# Editing a nanobody against an HTH tetR-type domain-containing protein

Target, an HTH tetR-type domain-containing protein: MMARATLSTSDARREAVIDAAIAEFAASGYHGTPISTVAARAGISPAYVFKLFPSKVDLFVAALDHCFELVEQSLATGARRAAVEDPETILDEMGSAYGELIADRRLLMLQVHAQSAADVPEIAAAMRRGLGRVTEFAKSRSNAPDEDVQRFIAFGQLCHLITTLDLDSQDDQWASLLARAIRHPAAPTRSPRE

Starting nanobody, numbered sequentially: QVQLVESGGGMVQPGGSLRLSCAASGFDFKYRALAWVRRAPGKGPEWVSTIYGSGKLIYYADSVKGRFTISRDNAKNTLYLQMNSLKPEDTALYYCARKELFILEPTPEALGYWGQGTQVTVSS

Backbone model:
């Protein structure tokens, strides 16, 4: 008779605290979020949260690391949806899956707040770890040229701007330019060769 | 520097055929989707067809399905458009363009780099 695998009470509480931390830090940022609000959201005493995460920065880093785990999982899901294994098709599907992931905005806002708090060394290190993880996964899974992987990361940041500023709902031509397509101007009138 | 240079345009009678070519340089051709776009006199740009790097994924606008065939030769860094059964409404300046990443809709806005175009005129 095979024993059923179970999560320990400590593992379940750690997961609950991390989920609550993502939500609270996404709303109020690193500096503006007391640990007590995370504890209240998780239904766990502040003392027990401190036992799991000895400092606010430890908790924030754990939340951010988990955020990037979810991001990578979303990219992997997108890559599996690609109709062919062309690198460009894989990158396009990864981007589409990421757009779906950030629809609830918590993971997006956590990253924005983390970047603004990069003067905290542990947060900067966690952001570099997460960015490195995403960049390496995109490169290895897509087999795309370095330039295209770089553009993938850049478009992810553009997607954050479009979403956080609601540019899709603006009537202005400049907002449409950012939200829809990148148009190149006509060839320069000043030709390098004649 | 990305360069796309179209050729093969000309005048033909309705029902005729032309084959357009686009010589590409300045990027890794085989890894990027390319497209044909056309601009008829007095009109905005109209997407015609897209072909992905391996050539295994191809899309056409409804207006050209069955008459036009897009293809690519990755050894020669060249994109082609075989146009058969040409109609007067196919008269346009035809551009070769490289698709931008992360824009899945087959629209002119999905295209980042454009050539100068080659004129196709279909008239009796």

All structures and binding effects described here were computed, not measured.

## p.Leu101Arg

Leu101, in the nanobody's CDR3, lay against target Glu88 and Asp148. Replacing it with arginine was predicted to be strongly deleterious. No reliable pose emerged, but the result suggested that leucine's fit mattered more than charge complementarity with these acids.

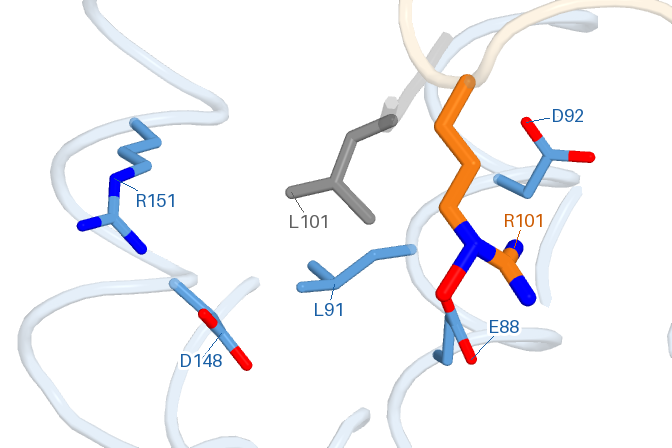
The p.Leu101Arg edit, with the old side chain gray, the new one orange and target residues, including Glu88, Asp148 and Arg151, blue. These views use one predicted model apiece and draw its polar contacts as dashes; only those that persist from model to model count as bonds in the text.

## p.Lys99Arg

CDR3 Lys99 formed salt bridges with target Glu88 and Asp92. With arginine there, the modelled interface improved, and this variant became the reference. The bridges persisted in a shifted pose, perhaps because the broad guanidinium group spanned the carboxylates more comfortably.

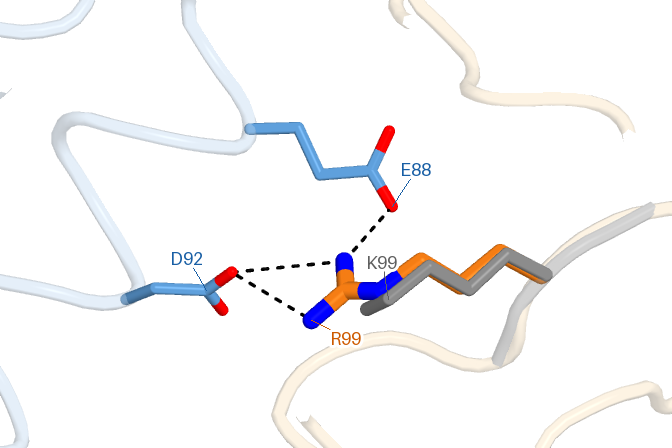
The p.Lys99Arg edit beside target Glu88 and Asp92, with the old binder superimposed on the new pose.

## p.Ile103Leu/p.Leu104Arg/p.Pro106Leu

In CDR3, Ile103 touched target Ala181, Leu104 rested on target Asp92, Arg183 and Pro188, and Pro106 had no stable partner. Together the edits were predicted to be beneficial, and all were carried forward.

Leu103 still met Ala181, Arg104 lay against Asp92 and paired with target Glu93, and Leu106 remained unengaged. The new charge pair or leucine's shape may have helped, but this variant could not separate them.

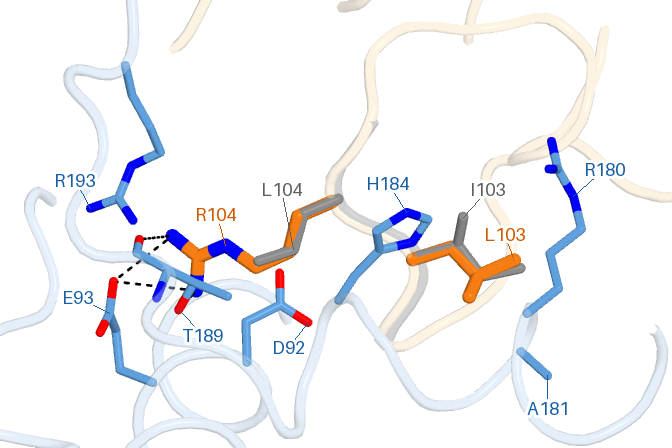
The p.Ile103Leu/p.Leu104Arg edits near target Asp92, Glu93 and Ala181.

## p.Tyr59Asn

Tyr59 in CDR2 leaned on target Arg193. The modelled interaction got weaker with asparagine. This residue found no lasting contact and the pose moved, suggesting that a short amide could not replace the ring's reach and surface.

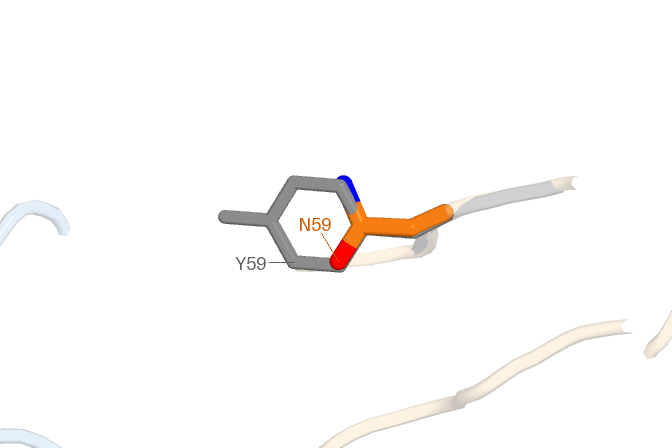
The p.Tyr59Asn edit, with the old binder overlaid on the new pose.

## p.Phe102Ser

CDR3 Phe102 nestled among target Leu91, Arg151, Phe152 and Phe155, with a backbone hydrogen bond to Asp92. Serine was expected to reduce affinity sharply. The complex could not be modelled with confidence, plausibly because a small polar residue left this largely hydrophobic pocket unfilled.

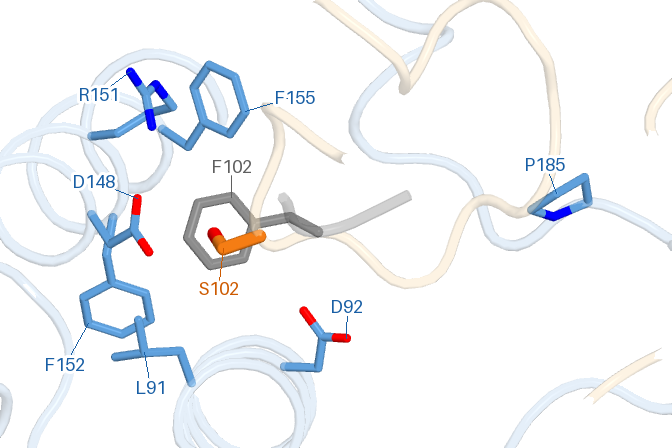
The p.Phe102Ser edit amid target Leu91, Arg151, Phe152 and Phe155.

## p.Ala110Gly

Ala110 in CDR3 made no persistent contact with the target. On changing it to glycine, the modelled interaction got stronger, giving a new reference. Gly110 had no partner either, but binder Glu105 now settled against target Arg183. Extra backbone freedom may have let the loop adjust.

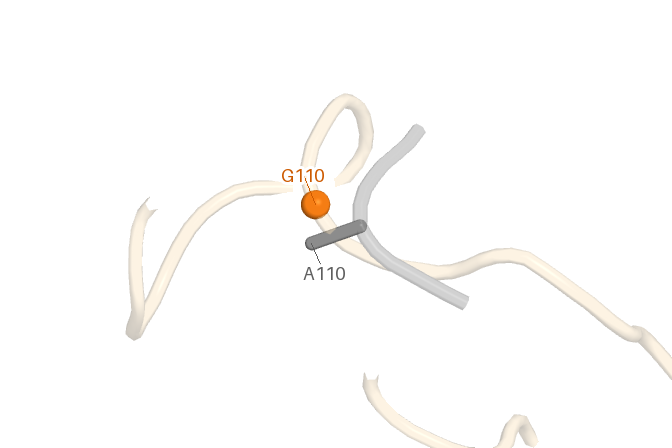
The p.Ala110Gly edit, with no target residue near enough to show.

## p.Arg99Ile/p.Leu103Glu/p.Arg104Lys

In the reference's CDR3, Arg99 bridged target Glu88 and Asp92, close to the like-charged Arg183. Leu103 touched target Ala181 and Ile182, while Arg104 now lay on Ala181, their backbones hydrogen-bonded. The modelled interface deteriorated severely with these edits, leaving no trustworthy pose. Removing the salt bridges and putting an acid on a nonpolar patch were both plausible causes.

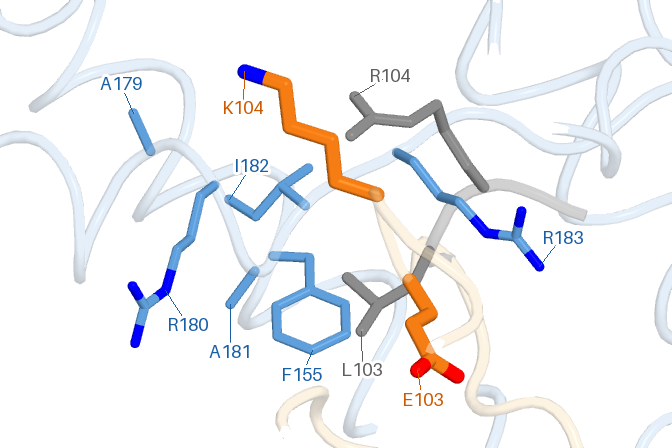
The p.Leu103Glu/p.Arg104Lys edits near target Phe155, Ala181 and Ile182.

## p.Ala33His

CDR1 Ala33 hydrogen-bonded through its backbone to target Glu88. Histidine was predicted to be highly deleterious.

It kept that bond, pressed against Glu88 and hydrogen-bonded to target Thr89. Among other rearrangements, however, binder Tyr52 left Glu88, Ser54 lost a hydrogen bond to target Asp86, and binder Glu105 approached the like-charged Glu88. The ring's bulk probably disturbed its neighbours.

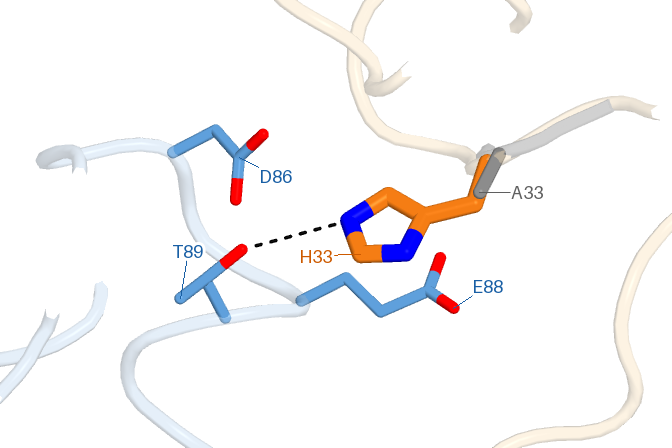
The p.Ala33His edit beside target Asp86, Glu88 and Thr89.

## p.Glu100Asn/p.Arg104Met/p.Glu105Gly

Within CDR3, Glu100 paired with target Arg151, Arg104 held target Ala181, and Glu105 paired with target Arg183 while lying near the acidic Asp92. This combination was expected to reduce affinity greatly.

In the altered pose, Asn100 only grazed Arg151 and Met104 brushed the Ala181 region, although Gly105 bonded to Ala181 backbone to backbone. Losing the salt bridges was a likely cost, but no edit could be singled out.

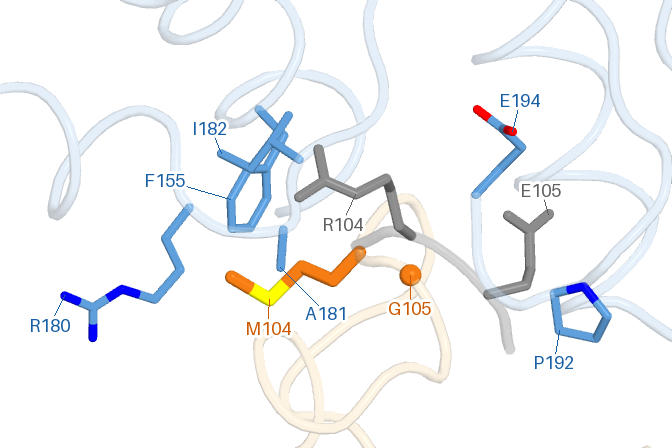
The p.Arg104Met/p.Glu105Gly edits near target Phe155, Arg180, Ala181 and Ile182, with the old binder aligned to the new pose.

## p.Leu103Ile

Binder Leu103 sat against target Ala181 and Ile182. Restoring the original isoleucine made the modelled interaction weaker. Ile103 merely skimmed target Arg180, Ile182 and Arg183, and binder Glu100 lost its bridge to target Arg151. Branching next to the backbone apparently fitted less well in this loop.

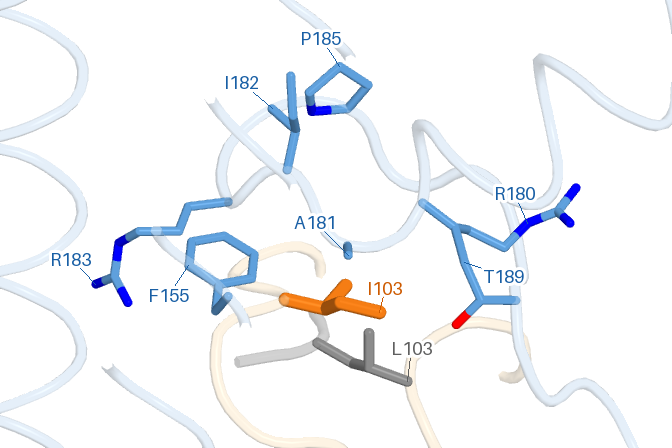
The p.Leu103Ile edit beside target Arg180, Ala181, Ile182 and Arg183.

## p.Ala33Ser/p.Gly53Ser/p.Leu103Met

Binder Ala33 and CDR2 Gly53 made backbone hydrogen bonds to target Glu88 and Asp86, respectively, and Leu103 contacted target Ala181 and Ile182. With all three replaced, the modelled interface deteriorated markedly.

Yet each serine added a hydrogen bond to its partner, and Met103 also reached target Phe155. Binder Tyr52 came off Glu88, but the contacts were mostly gains and did not explain the result.

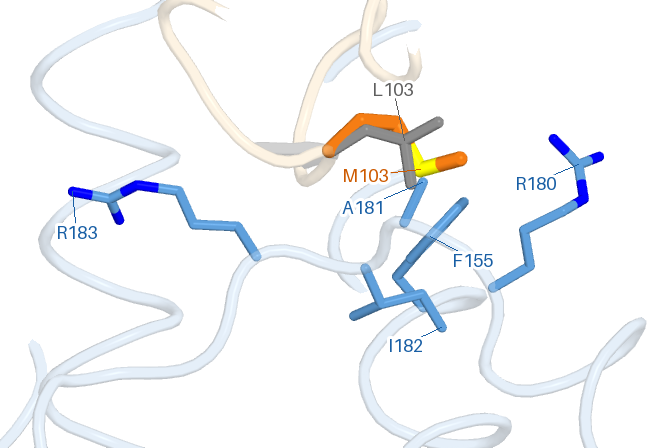
The p.Leu103Met edit near target Phe155, Ala181 and Ile182.

## p.Gly53Ser/p.Lys56Glu/p.Leu103Met

Here the edits at binder Gly53 and Leu103, whose contacts were as above, joined one at CDR2 Lys56, which lightly touched target Val84. The set was predicted to be strongly deleterious.

Ser53 kept the backbone bond, Glu56 grazed target Val84 and Arg193, and Met103 again reached Phe155. These contacts offered no clear cause. Suspicion fell on the shared Ser53 and Met103, though neither was tested alone.

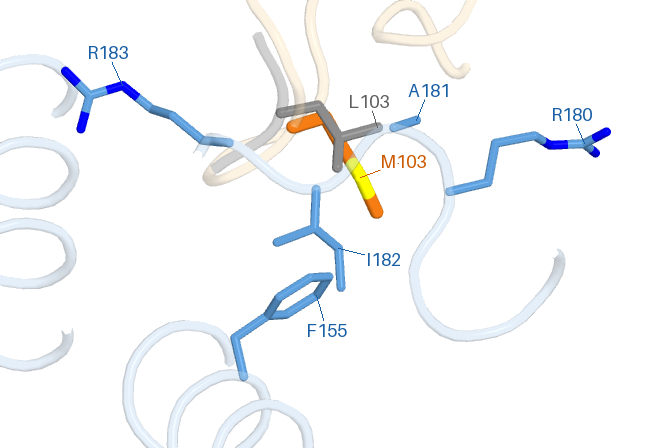
This variant's p.Leu103Met edit beside target Phe155, Ala181 and Ile182.

## p.Tyr31Asp

CDR1 Tyr31 rested on target Pro87 and Pro145. Aspartate was expected to reduce affinity. It made only glancing contact with those prolines and target Glu88, although binder Arg32 gained a bridge to Glu88. Proline rings pack well against aromatic faces, which a small carboxylate probably could not mimic.

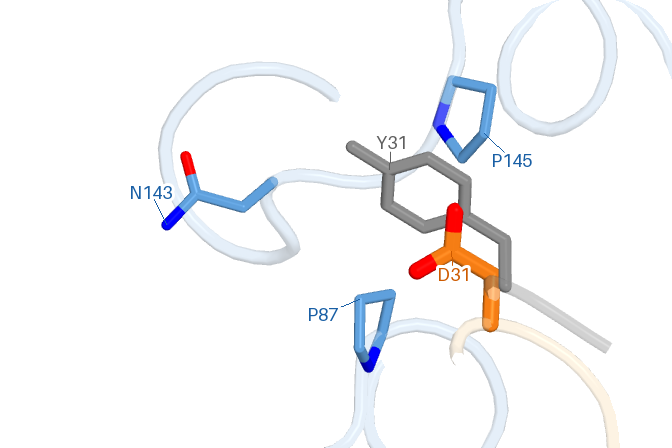
The p.Tyr31Asp edit near target Pro87, Asn143 and Pro145.

## p.Phe102Trp

Binder Phe102 occupied the pocket of target Leu91, Arg151, Phe152 and Phe155, its backbone now bonded to that of Arg183. The modelled interaction got much weaker with tryptophan. Trp102 retained Leu91 and Arg151 but lost the backbone bond and traded the phenylalanines for target Glu88 and Asp148. The indole was presumably too large to sit in the same way.

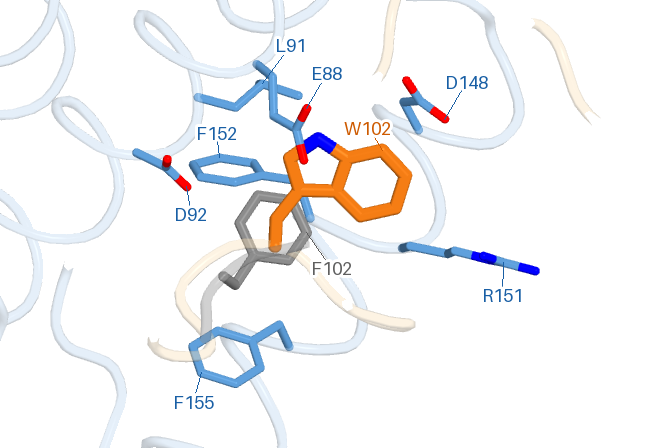
The p.Phe102Trp edit among target Glu88, Leu91, Asp148, Arg151, Phe152 and Phe155.

## p.Arg104Tyr

Binder Arg104 engaged target Ala181 through packing and a main-chain hydrogen bond. With tyrosine, the modelled interface deteriorated. The bond survived, but the packing was lost, as was that of binder Glu105 on target Arg183. Despite new CDR2 contacts with target Asp92 and Arg190, the rigid ring seemed to suit this loop less well than arginine.

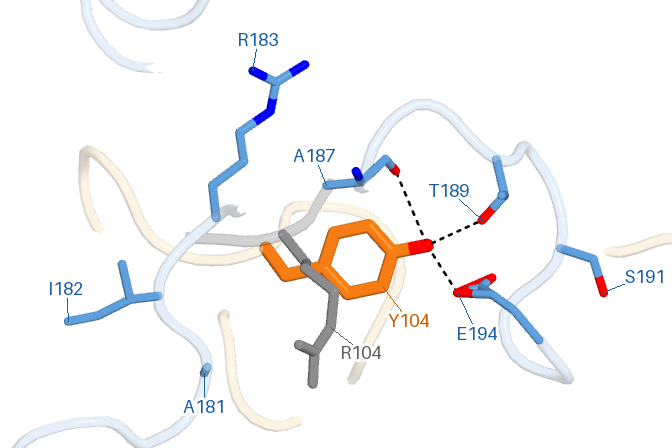
The p.Arg104Tyr edit near target Ala181, Ile182 and Arg183.

## The final design: p.Lys99Arg/p.Ile103Leu/p.Leu104Arg/p.Pro106Leu/p.Ala110Gly

The best design was the reference established by p.Ala110Gly. Its interface was modelled with confidence, and its accumulated edits were predicted to be strongly beneficial relative to the start.

Final sequence: QVQLVESGGGMVQPGGSLRLSCAASGFDFKYRALAWVRRAPGKGPEWVSTIYGSGKLIYYADSVKGRFTISRDNAKNTLYLQMNSLKPEDTALYYCARRELFLRELTPEGLGYWGQGTQVTVSS

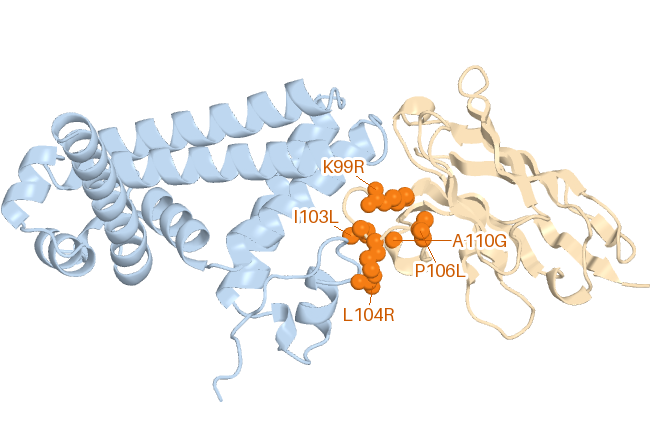
The final complex, with the target pale blue, the binder pale orange and side chains that differ from the start as orange spheres.

## What this target wants from a binder

The predictions favored a nonpolar CDR3 core of closely matched shape: Phe102 in the pocket of target Leu91, Arg151, Phe152 and Phe155, Leu101 alongside, and Leu103 on target Ala181 and Ile182. Complementary charges surrounded it, with binder Arg99 facing target Glu88 and Asp92, and binder Glu100 and Glu105 facing target Arg151 and Arg183, though these binder acids were never edited alone. Arginine was preferred to tyrosine at binder position 104, and glycine to alanine at 110.

Outside CDR3, the models favored tyrosines at binder positions 31 and 59, and small residues at 33 and 53, whose backbones bonded to target Glu88 and Asp86.

They argued against shrinking or enlarging binder Phe102, placing arginine at 101 or isoleucine at 103, crowding position 33, and removing the CDR3 salt bridges. Additional hydrogen bonds were not in themselves enough to enhance predicted affinity.